# Antibody Fv design against flavodoxin from Eubacteriales

Target, flavodoxin (residues named without a prefix): MSKTILVLTGSPRQGGNSDLMAEAFIQGAQSQGHRILRFDAGRKKVTGCVACKTCFSTGHPCSYQDDFEEFASCLRQADTLAIFTPLYWFSFPAQVKAAIDRMYSFFCSGTKLPVKESFMVICCELPDPSACDGAVTTYHKIADIMKWEDRGHIVVPGVGEPGDVLRTPAVDGMRRIGEAI

Starting Fv (heavy chain H: and light chain L:, each numbered sequentially): VH: DVQLQESGPSLVKPSQTLSLTCSVTGDSIDRQYWSWIRKFPGNRLEYMGYVISSEYTYYNPSLKSRISITRDTSKNQYYLDLNSVTTEDTATYYCANENLDYWGQGTLVTVSA VL: DIVLTQSPATLSVTPGNSVSLSCRASQSVQVLLHWYQQKSHESPRLLIKYASELESGIPSRFRGRGRGTRFRLSINSVETEDFGMYFCQQDAQMPYTFGGGTKLEIK

In silico complex, binder last:
Amino acid sequence: MSKTILVLTGSPRQGGNSDLMAEAFIQGAQSQGHRILRFDAGRKKVTGCVACKTCFSTGHPCSYQDDFEEFASCLRQADTLAIFTPLYWFSFPAQVKAAIDRMYSFFCSGTKLPVKESFMVICCELPDPSACDGAVTTYHKIADIMKWEDRGHIVVPGVGEPGDVLRTPAVDGMRRIGEAI
Amino acid sequence: DVQLQESGPSLVKPSQTLSLTCSVTGDSIDRQYWSWIRKFPGNRLEYMGYVISSEYTYYNPSLKSRISITRDTSKNQYYLDLNSVTTEDTATYYCANENLDYWGQGTLVTVSA
Amino acid sequence: DIVLTQSPATLSVTPGNSVSLSCRASQSVQVLLHWYQQKSHESPRLLIKYASELESGIPSRFRGRGRGTRFRLSINSVETEDFGMYFCQQDAQMPYTFGGGTKLEIK
């Protein structure tokens, strides 16, 4: 059955390790006829939620308008949320977290998102995958509170320079996950 | 195609360092993860760790303070050092590539007084 | 660590009959689960990668299936060369882990 998959990326640069993994997943998913929506948060202007509680007061998901409008539009179409992000300071890059924070607008408005399932892939320069534990825990709590079917997480450690991930089995793994989604 | 071969002592005394070499032919070790795995008596397999470069290694937390994996790209070899061994480290040691689809023959290392 | 639990520990079979081995993961590994065969005095041999993809050179009587936490390896019409140990292995998260193995032996 064909799905609409929203790929949320966190790399600030095109061609980074998490970006390459996302591209491999997309290739696998597209080979099976799935529709891909992509939001590259690390290269967008998305500010954090300021808890003003004026969501949808202007007819938009947030009264403070920036690139979250695009992400919100993607979320309202997606069956699957796939997060591909590097680790910055033991957590998500700021722009990824800002986009996630702004989903509060859907709680405030009572708007149900069509997203049914999610997973996360995170990479880090440090060789010890436990460096990602904070981000991993946060992701799972988000999936739980959103009531998404959590397909799990994958940590790819030891990739510091752009392209290092090509030296790992992760790229092949991402393509296979895309093919099986 | 890719071939891996382990070499080193078959007997090591307790408290000493177990040191093994993996020689790789048919591919450059500069490009991939290169792994060590061991198989204990009783058929339990344990992934020990990998090396990409001197600054990027992974060690199984069960071995962290005792293990070092290094490489020498000019010899196309990578190495295992396991410090302070005990009889519980008696196992067959394998080197393998990142996908674990090419394995060495394995070398039995016995830790005994 | 992701624990892989294989069952049964030993499986006795007459050549020509079919068998199925199971591997259960303590948390989702999606399709990042692989199957190995190891015969006496040999290195592990990759049979199935990514849960269901037959490795080049492996006979078509081997078939893998599953995703998430539950996986099976099937051997249709077991041949005498198939006896030995079978291990599942995950590479979804470090450390990579192996199942405890299933011994396939002649009945």

All structures and effects on binding described here come from computation, and none has been measured.

## The C-terminal helix and the R167 edge

Step 1 makes the change L:L32P in CDR-L1, where the leucine lies against I154 on a target strand and G173 and I177 on the C-terminal helix. The variant ranks far lower than the starting Fv, which remains the working design. No reliable binding pose emerges. Glycine has no side chain, so G173 leaves room between the isoleucines that leucine probably fills well. Proline has less reach and may also distort the loop.

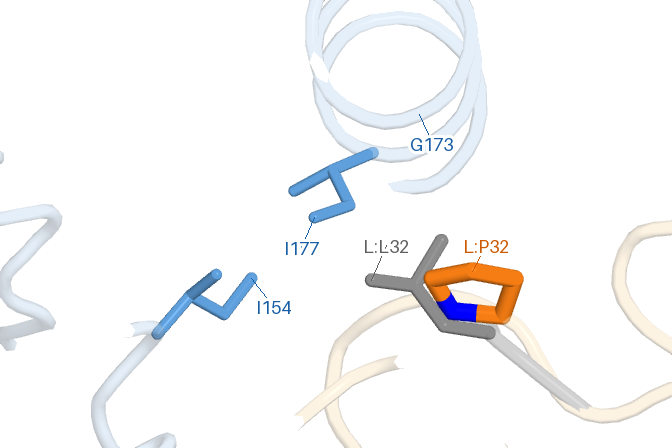
L:L32P laid onto the earlier design's pose beside I154, G173 and I177, with the old side chain gray, the new one orange and target residues blue. Here and below, any dashes link polar atoms that lie close in one sampled model; some don't hold up in repeat predictions, and the text doesn't count them.

Step 2 tries H:R31F, replacing a CDR-H1 arginine that only grazes R167. The ranking hardly moves, and the change is not kept. The phenylalanine does settle against R167, and a positive charge is removed from beside another. This contact may simply be too peripheral to matter.

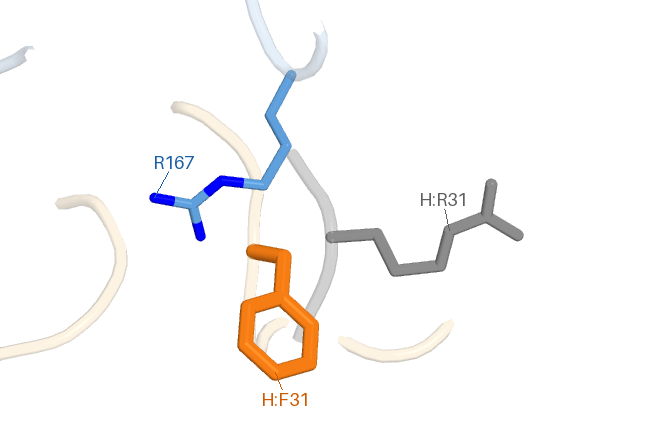
H:R31F next to target residue R167.

Step 3 combines L:Q27R + L:Y50A. The glutamine, in CDR-L1, brushes H153, while the CDR-L2 tyrosine covers D172, G173 and R176 on the helix. The pair is predicted to bind worse and is dropped. The variant cannot be placed on the target with confidence. Stripping a broad ring from the helix surface is a plausible cause, although its effect cannot be separated from that of the added arginine.

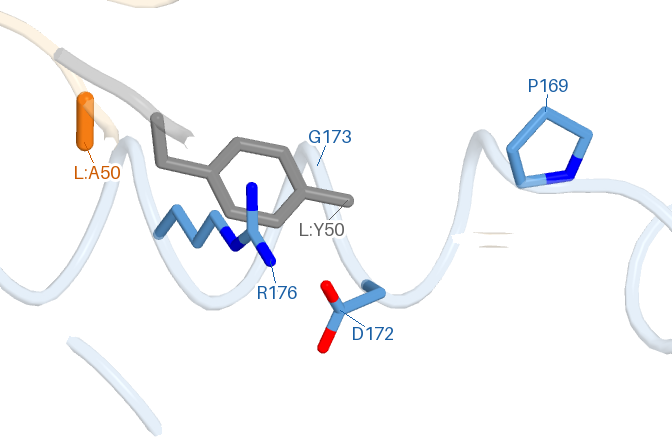
L:Y50A with target residues P169, D172, G173 and R176.

Step 4 introduces H:R31L + H:Y50Q. H:R31 has only its light touch on R167, and H:Y50, in CDR-H2, skims P127 and P157. This variant ranks higher and becomes the working design, carrying both changes forward. H:L31 still just reaches R167, and H:Q50 makes no lasting contact with the target, so the contacts do not explain the gain. Neither change can be credited alone.

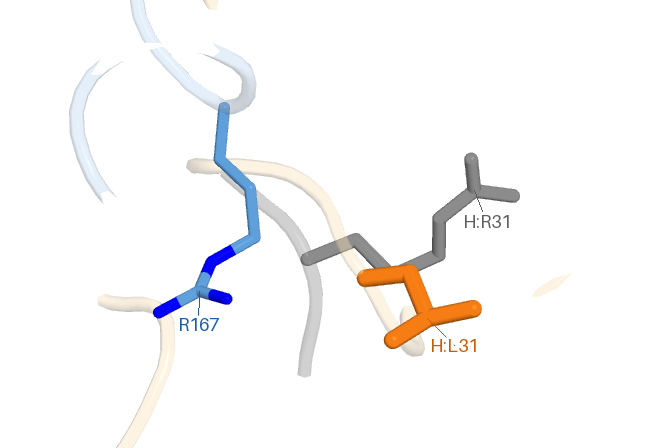
H:R31L near target residue R167.

In step 5, L:L32W puts tryptophan in place of the leucine that meets I154, G173 and I177. Predicted binding is far worse than for the working design, and leucine stays. Again there is no dependable pose. Tryptophan is hydrophobic too, but its rigid double ring is probably too large for the space. Taken with the proline result, this suggests that the site selects for shape and size as well as nonpolar character.

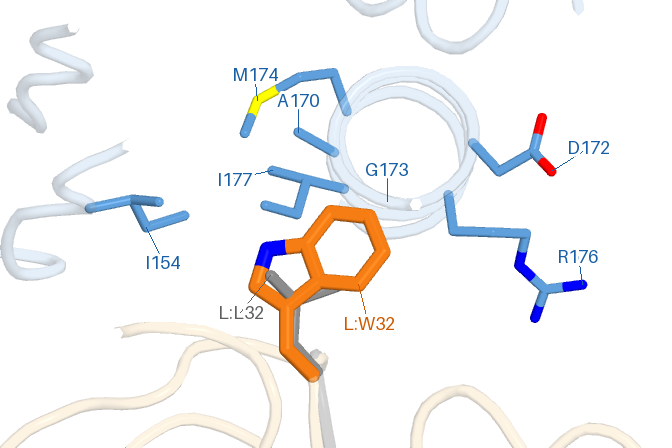
L:L32W laid onto the earlier design's pose among target residues including I154, G173, R176 and I177.

## Around T168 and R176

Step 6 tests H:Y33K in CDR-H1, where the working design's tyrosine rests on T168. The variant ranks lower and is set aside. The lysine forms a hydrogen bond to the backbone of G158. Elsewhere, L:Q30 gains contact with I154 and L:V31 loses contact with A180. The new bond apparently does not make up for the ring, perhaps because a flexible, charged side chain covers this surface poorly and is costly to take out of water.

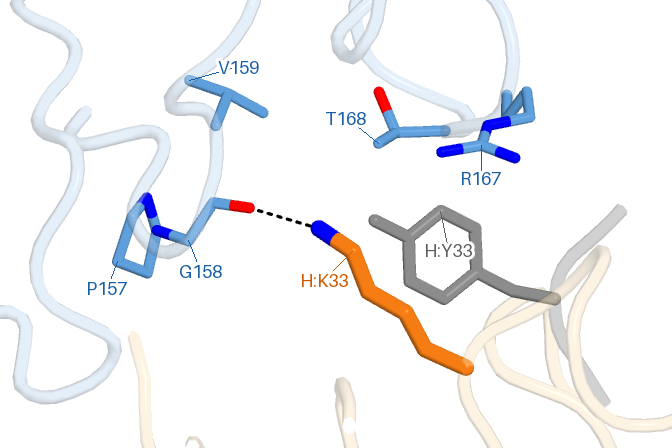
H:Y33K with target residues P157, G158, V159, R167 and T168.

Step 7 is H:S53N, at a CDR-H2 serine with no consistent target contact. Predicted binding is about the same, so serine is retained. The asparagine reaches just far enough to graze R167. One small polar residue has replaced another at the rim, which probably buries little extra surface.

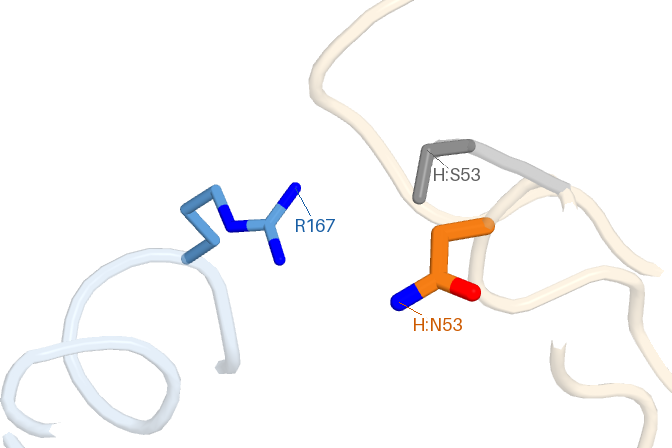
H:S53N near target residue R167.

Step 8 makes the single change L:Y50I, exchanging the tyrosine over D172, G173 and R176 for a branched aliphatic residue. It ranks far lower, and the working design is unchanged. The complex has no trustworthy pose. This time the position is tested alone, and hydrophobicity by itself is evidently not enough. A flat ring can lie close to the helix at a glycine and alongside an arginine, which neither isoleucine nor the earlier alanine is likely to imitate.

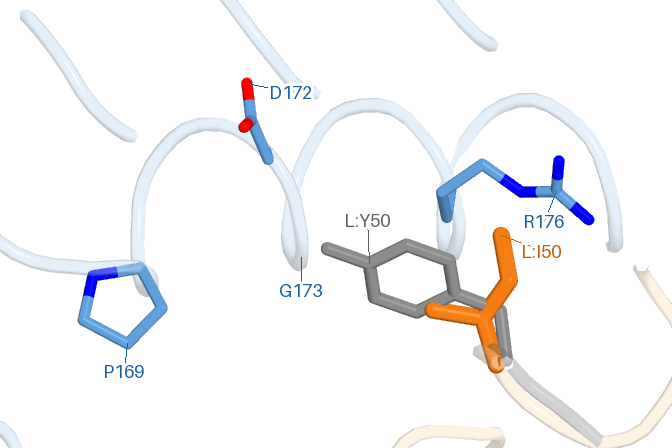
L:Y50I laid onto the earlier design's pose, with P169, D172, G173 and R176.

Step 9 alters two tyrosines with H:Y33F + L:Y96I. The first contacts T168, and the second, in CDR-L3, lightly touches P169. Together they are predicted to bind far worse, and neither is kept. The pose becomes too uncertain for new contacts to be assigned. Phenylalanine keeps the ring but lacks the hydroxyl, which bonded to the P157 backbone in the starting Fv. L:Y96 sits where CDR-L3 commonly meets the heavy chain, so replacing it could disturb the pairing of the domains. Either change, or both, may be responsible.

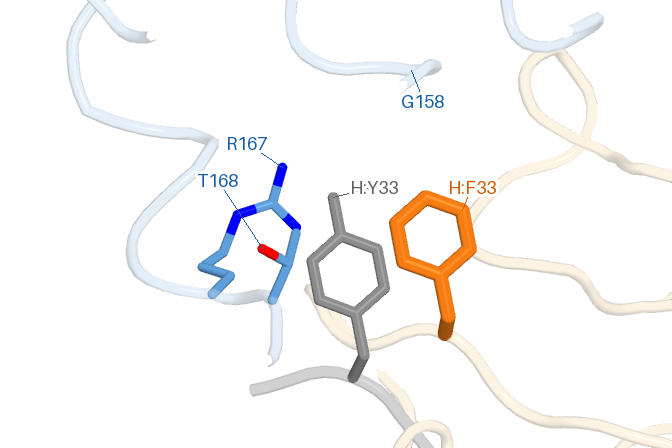
H:Y33F with target residues G158, R167 and T168.

Step 10 places an acid in CDR-L2 with L:S52D, where the serine does not regularly touch the target. The variant ranks level with the working design and is not adopted. Even so, the aspartate forms a salt bridge with R176, and L:Y50 gains a hydrogen bond to D172. R176 already pairs with L:E53, and a second acidic partner in an exposed position may gain little over contact with water.

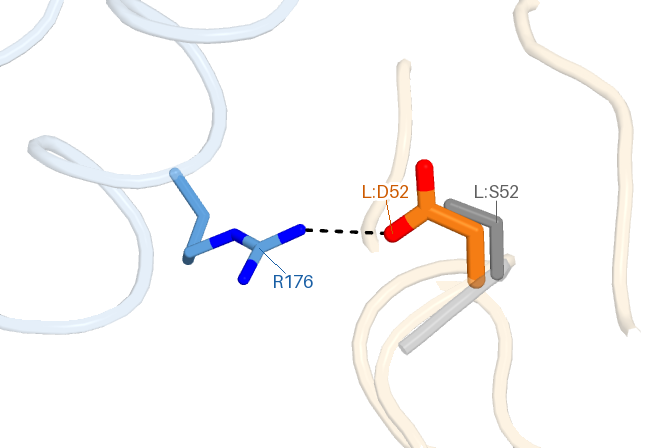
L:S52D next to target residue R176.

Step 11 applies H:Y58I + L:E53Q. The CDR-H2 tyrosine sits against P129, and the glutamate makes the salt bridge with R176. The combination ranks lower, so both original residues stay. H:I58 contacts P127 and P157 instead of P129, while L:Q53 lies against R176 and hydrogen-bonds to it without a matching charge. Losing the ion pair could account for the decline, as could losing a favorable contact between an aromatic ring and a proline. The step does not distinguish them.

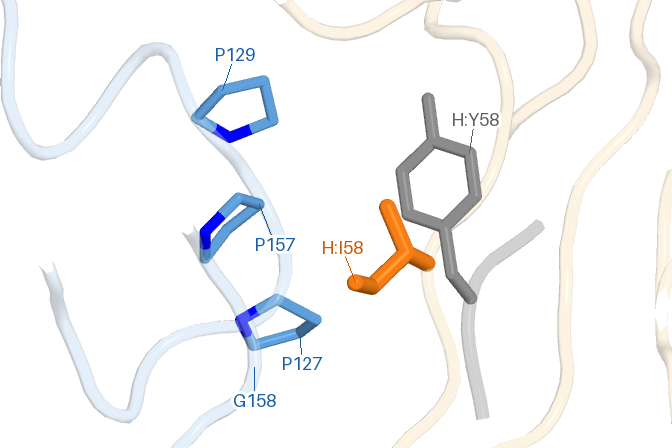
H:Y58I with target residues P127, P129, P157 and G158.

## The H153 strand and the CDR1 loops

Step 12 makes L:Q30F in CDR-L1, where the glutamine contacts I177. The variant is predicted to bind far better and takes over as the working design. The phenylalanine keeps I177 and extends to F119, R151, G152, H153 and I154, while L:Y50 gains a hydrogen bond to D172. The ring appears to fill a largely nonpolar recess between the strands and the helix. Burying F119, I154 and I177 against an aromatic side chain is likely more favorable than leaving them next to a polar amide or water.

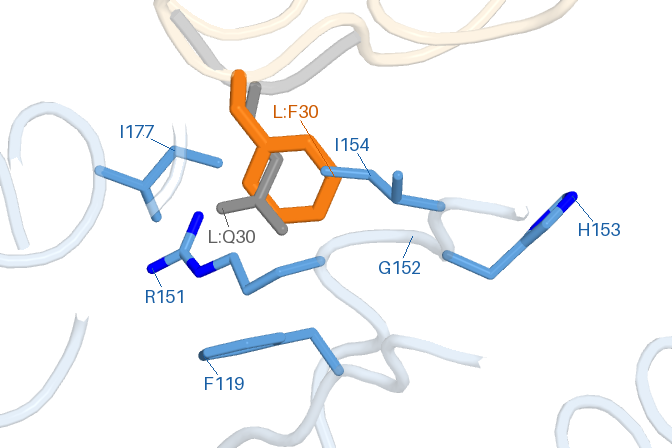
L:Q30F with target residues F119, R151, G152, H153, I154 and I177.

Step 13 neutralizes a CDR-H1 aspartate with H:D30N, at a position that has no stable contact with the target. There is no appreciable difference in ranking, and the aspartate stays. The asparagine also remains clear of the target. Elsewhere, H:Y56 gains a hydrogen bond to D164, H:Y58 loses P129, and L:Y50 loses both its bond to D172 and its contact with G173. These shifts may offset one another or reflect small variations in the modelled pose.

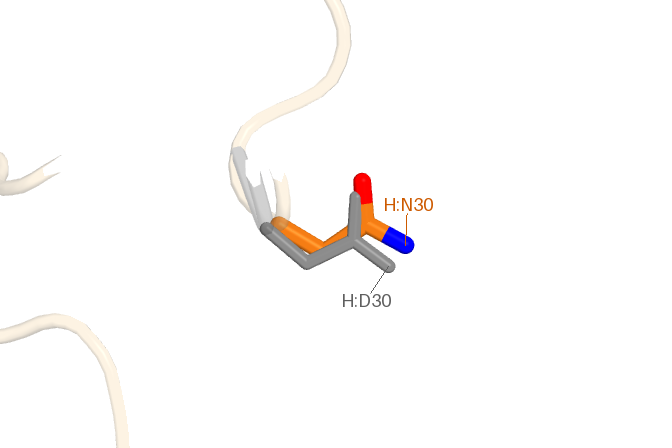
H:D30N, with the old binder laid onto the new pose and no target residue close enough to be drawn.

Step 14 tries L:L32S, at the leucine that now lies against G173 and I177. The result ranks far lower, and the change is discarded. Serine makes only a faint contact with I177. Being short and polar, it probably leaves a gap against the helix. With proline, tryptophan and serine all faring poorly, the site appears to need a nonpolar side chain close to leucine in size and shape.

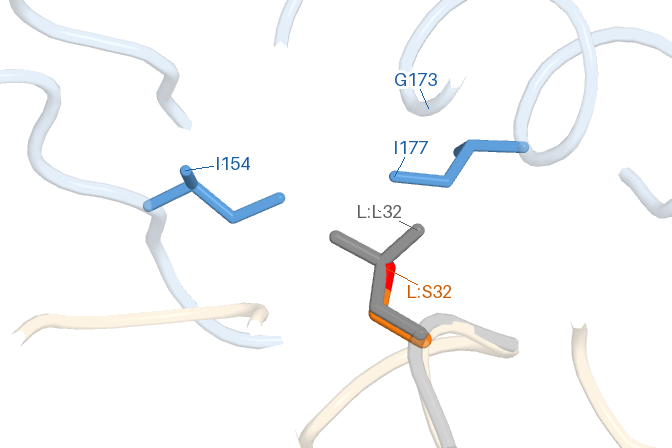
L:L32S with target residues I154, G173 and I177.

Step 15 shortens a CDR-L3 side chain with L:Q93N, where the glutamine hydrogen-bonds to the backbone of H153. Predicted binding is better, and the change joins the working design. The asparagine bonds to the backbone of both H153 and V155, although the L:Y50 bond to D172 and a contact between L:M94 and P157 are lost. An amide can both donate and accept hydrogen bonds. One methylene less seems to align it with the edge of the strand, and leaves less flexibility to give up on binding.

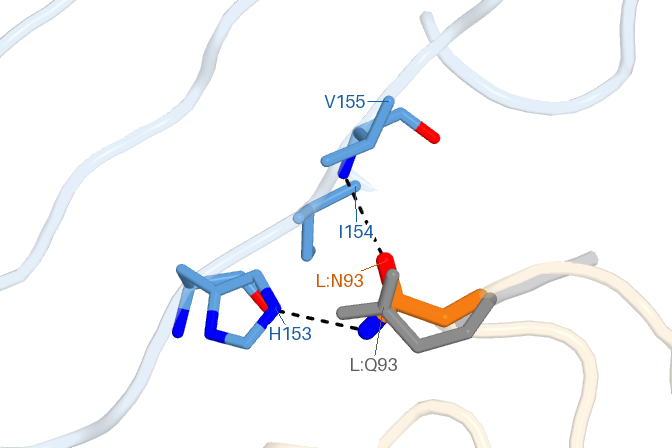
L:Q93N with target residues H153, I154 and V155.

Step 16 tests H:L31Q, replacing the leucine that glances off R167. The two designs rank about equally, and leucine is kept. Glutamine touches R167 just as lightly. Since phenylalanine in place of arginine also made little difference, this position seems tolerant of varied chemistry. That hints at a role for H:Y50Q in step 4, but that change is never tested alone.

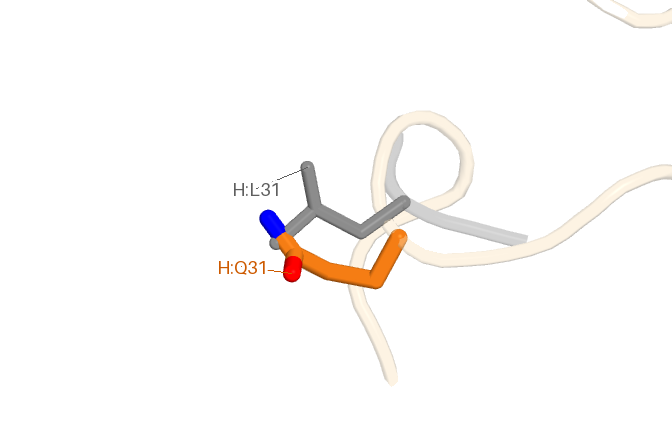
H:L31Q, with no target residue close enough to be drawn.

## The assembled interface

The best design is the one from step 15, which carries H:R31L + H:Y50Q + L:Q30F + L:Q93N. It ranks far higher than the starting Fv, and its interface is predicted with confidence.

Final Fv: VH: DVQLQESGPSLVKPSQTLSLTCSVTGDSIDLQYWSWIRKFPGNRLEYMGQVISSEYTYYNPSLKSRISITRDTSKNQYYLDLNSVTTEDTATYYCANENLDYWGQGTLVTVSA VL: DIVLTQSPATLSVTPGNSVSLSCRASQSVFVLLHWYQQKSHESPRLLIKYASELESGIPSRFRGRGRGTRFRLSINSVETEDFGMYFCQQDANMPYTFGGGTKLEIK

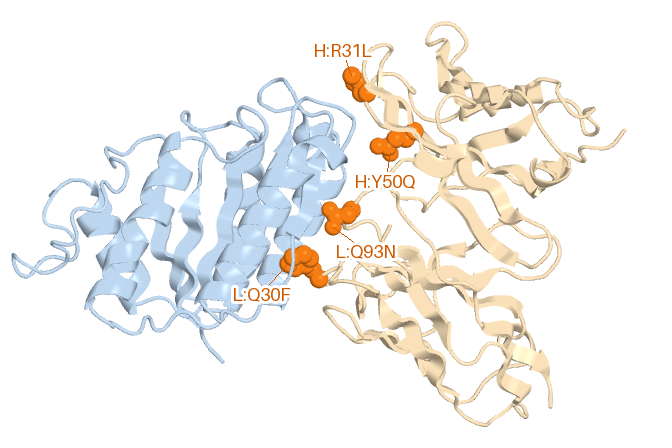
The whole final complex, with the target pale blue, the binder pale orange and the side chains that differ from the start shown as orange spheres.

## What this target wants from a binder

The predictions favor an interface carried mainly by the light chain, across the C-terminal helix and the neighboring strand. They favor an aromatic ring at L:30 in the recess by F119, I154 and I177, leucine at L:32 against G173 and I177, and tyrosine at L:50 over D172, G173 and R176. At L:93, a short amide suits the backbone of H153 and V155. L:S28, L:V31 and the framework residue L:R67 add contacts with R151, the helix and A180, but their importance is untested.

On the heavy chain, tyrosine at H:33 is preferred to lysine beside T168. Keeping H:Y58 on P129, an acid at L:53 against R176, and L:Y96 is the cautious choice, though each is altered only as part of a pair. H:L31 and H:Q50 are likewise favored as a pair, for reasons the contacts leave open.

The predictions disfavor a much smaller, much larger or backbone-constraining residue at L:32, and the loss of the ring at L:50. They offer little reward for extra contacts at the rim, whether with R167 or through a second salt bridge to R176. What they favor most is close, nonpolar coverage of the surface between helix and strand, supported by well-aligned hydrogen bonds to the strand backbone.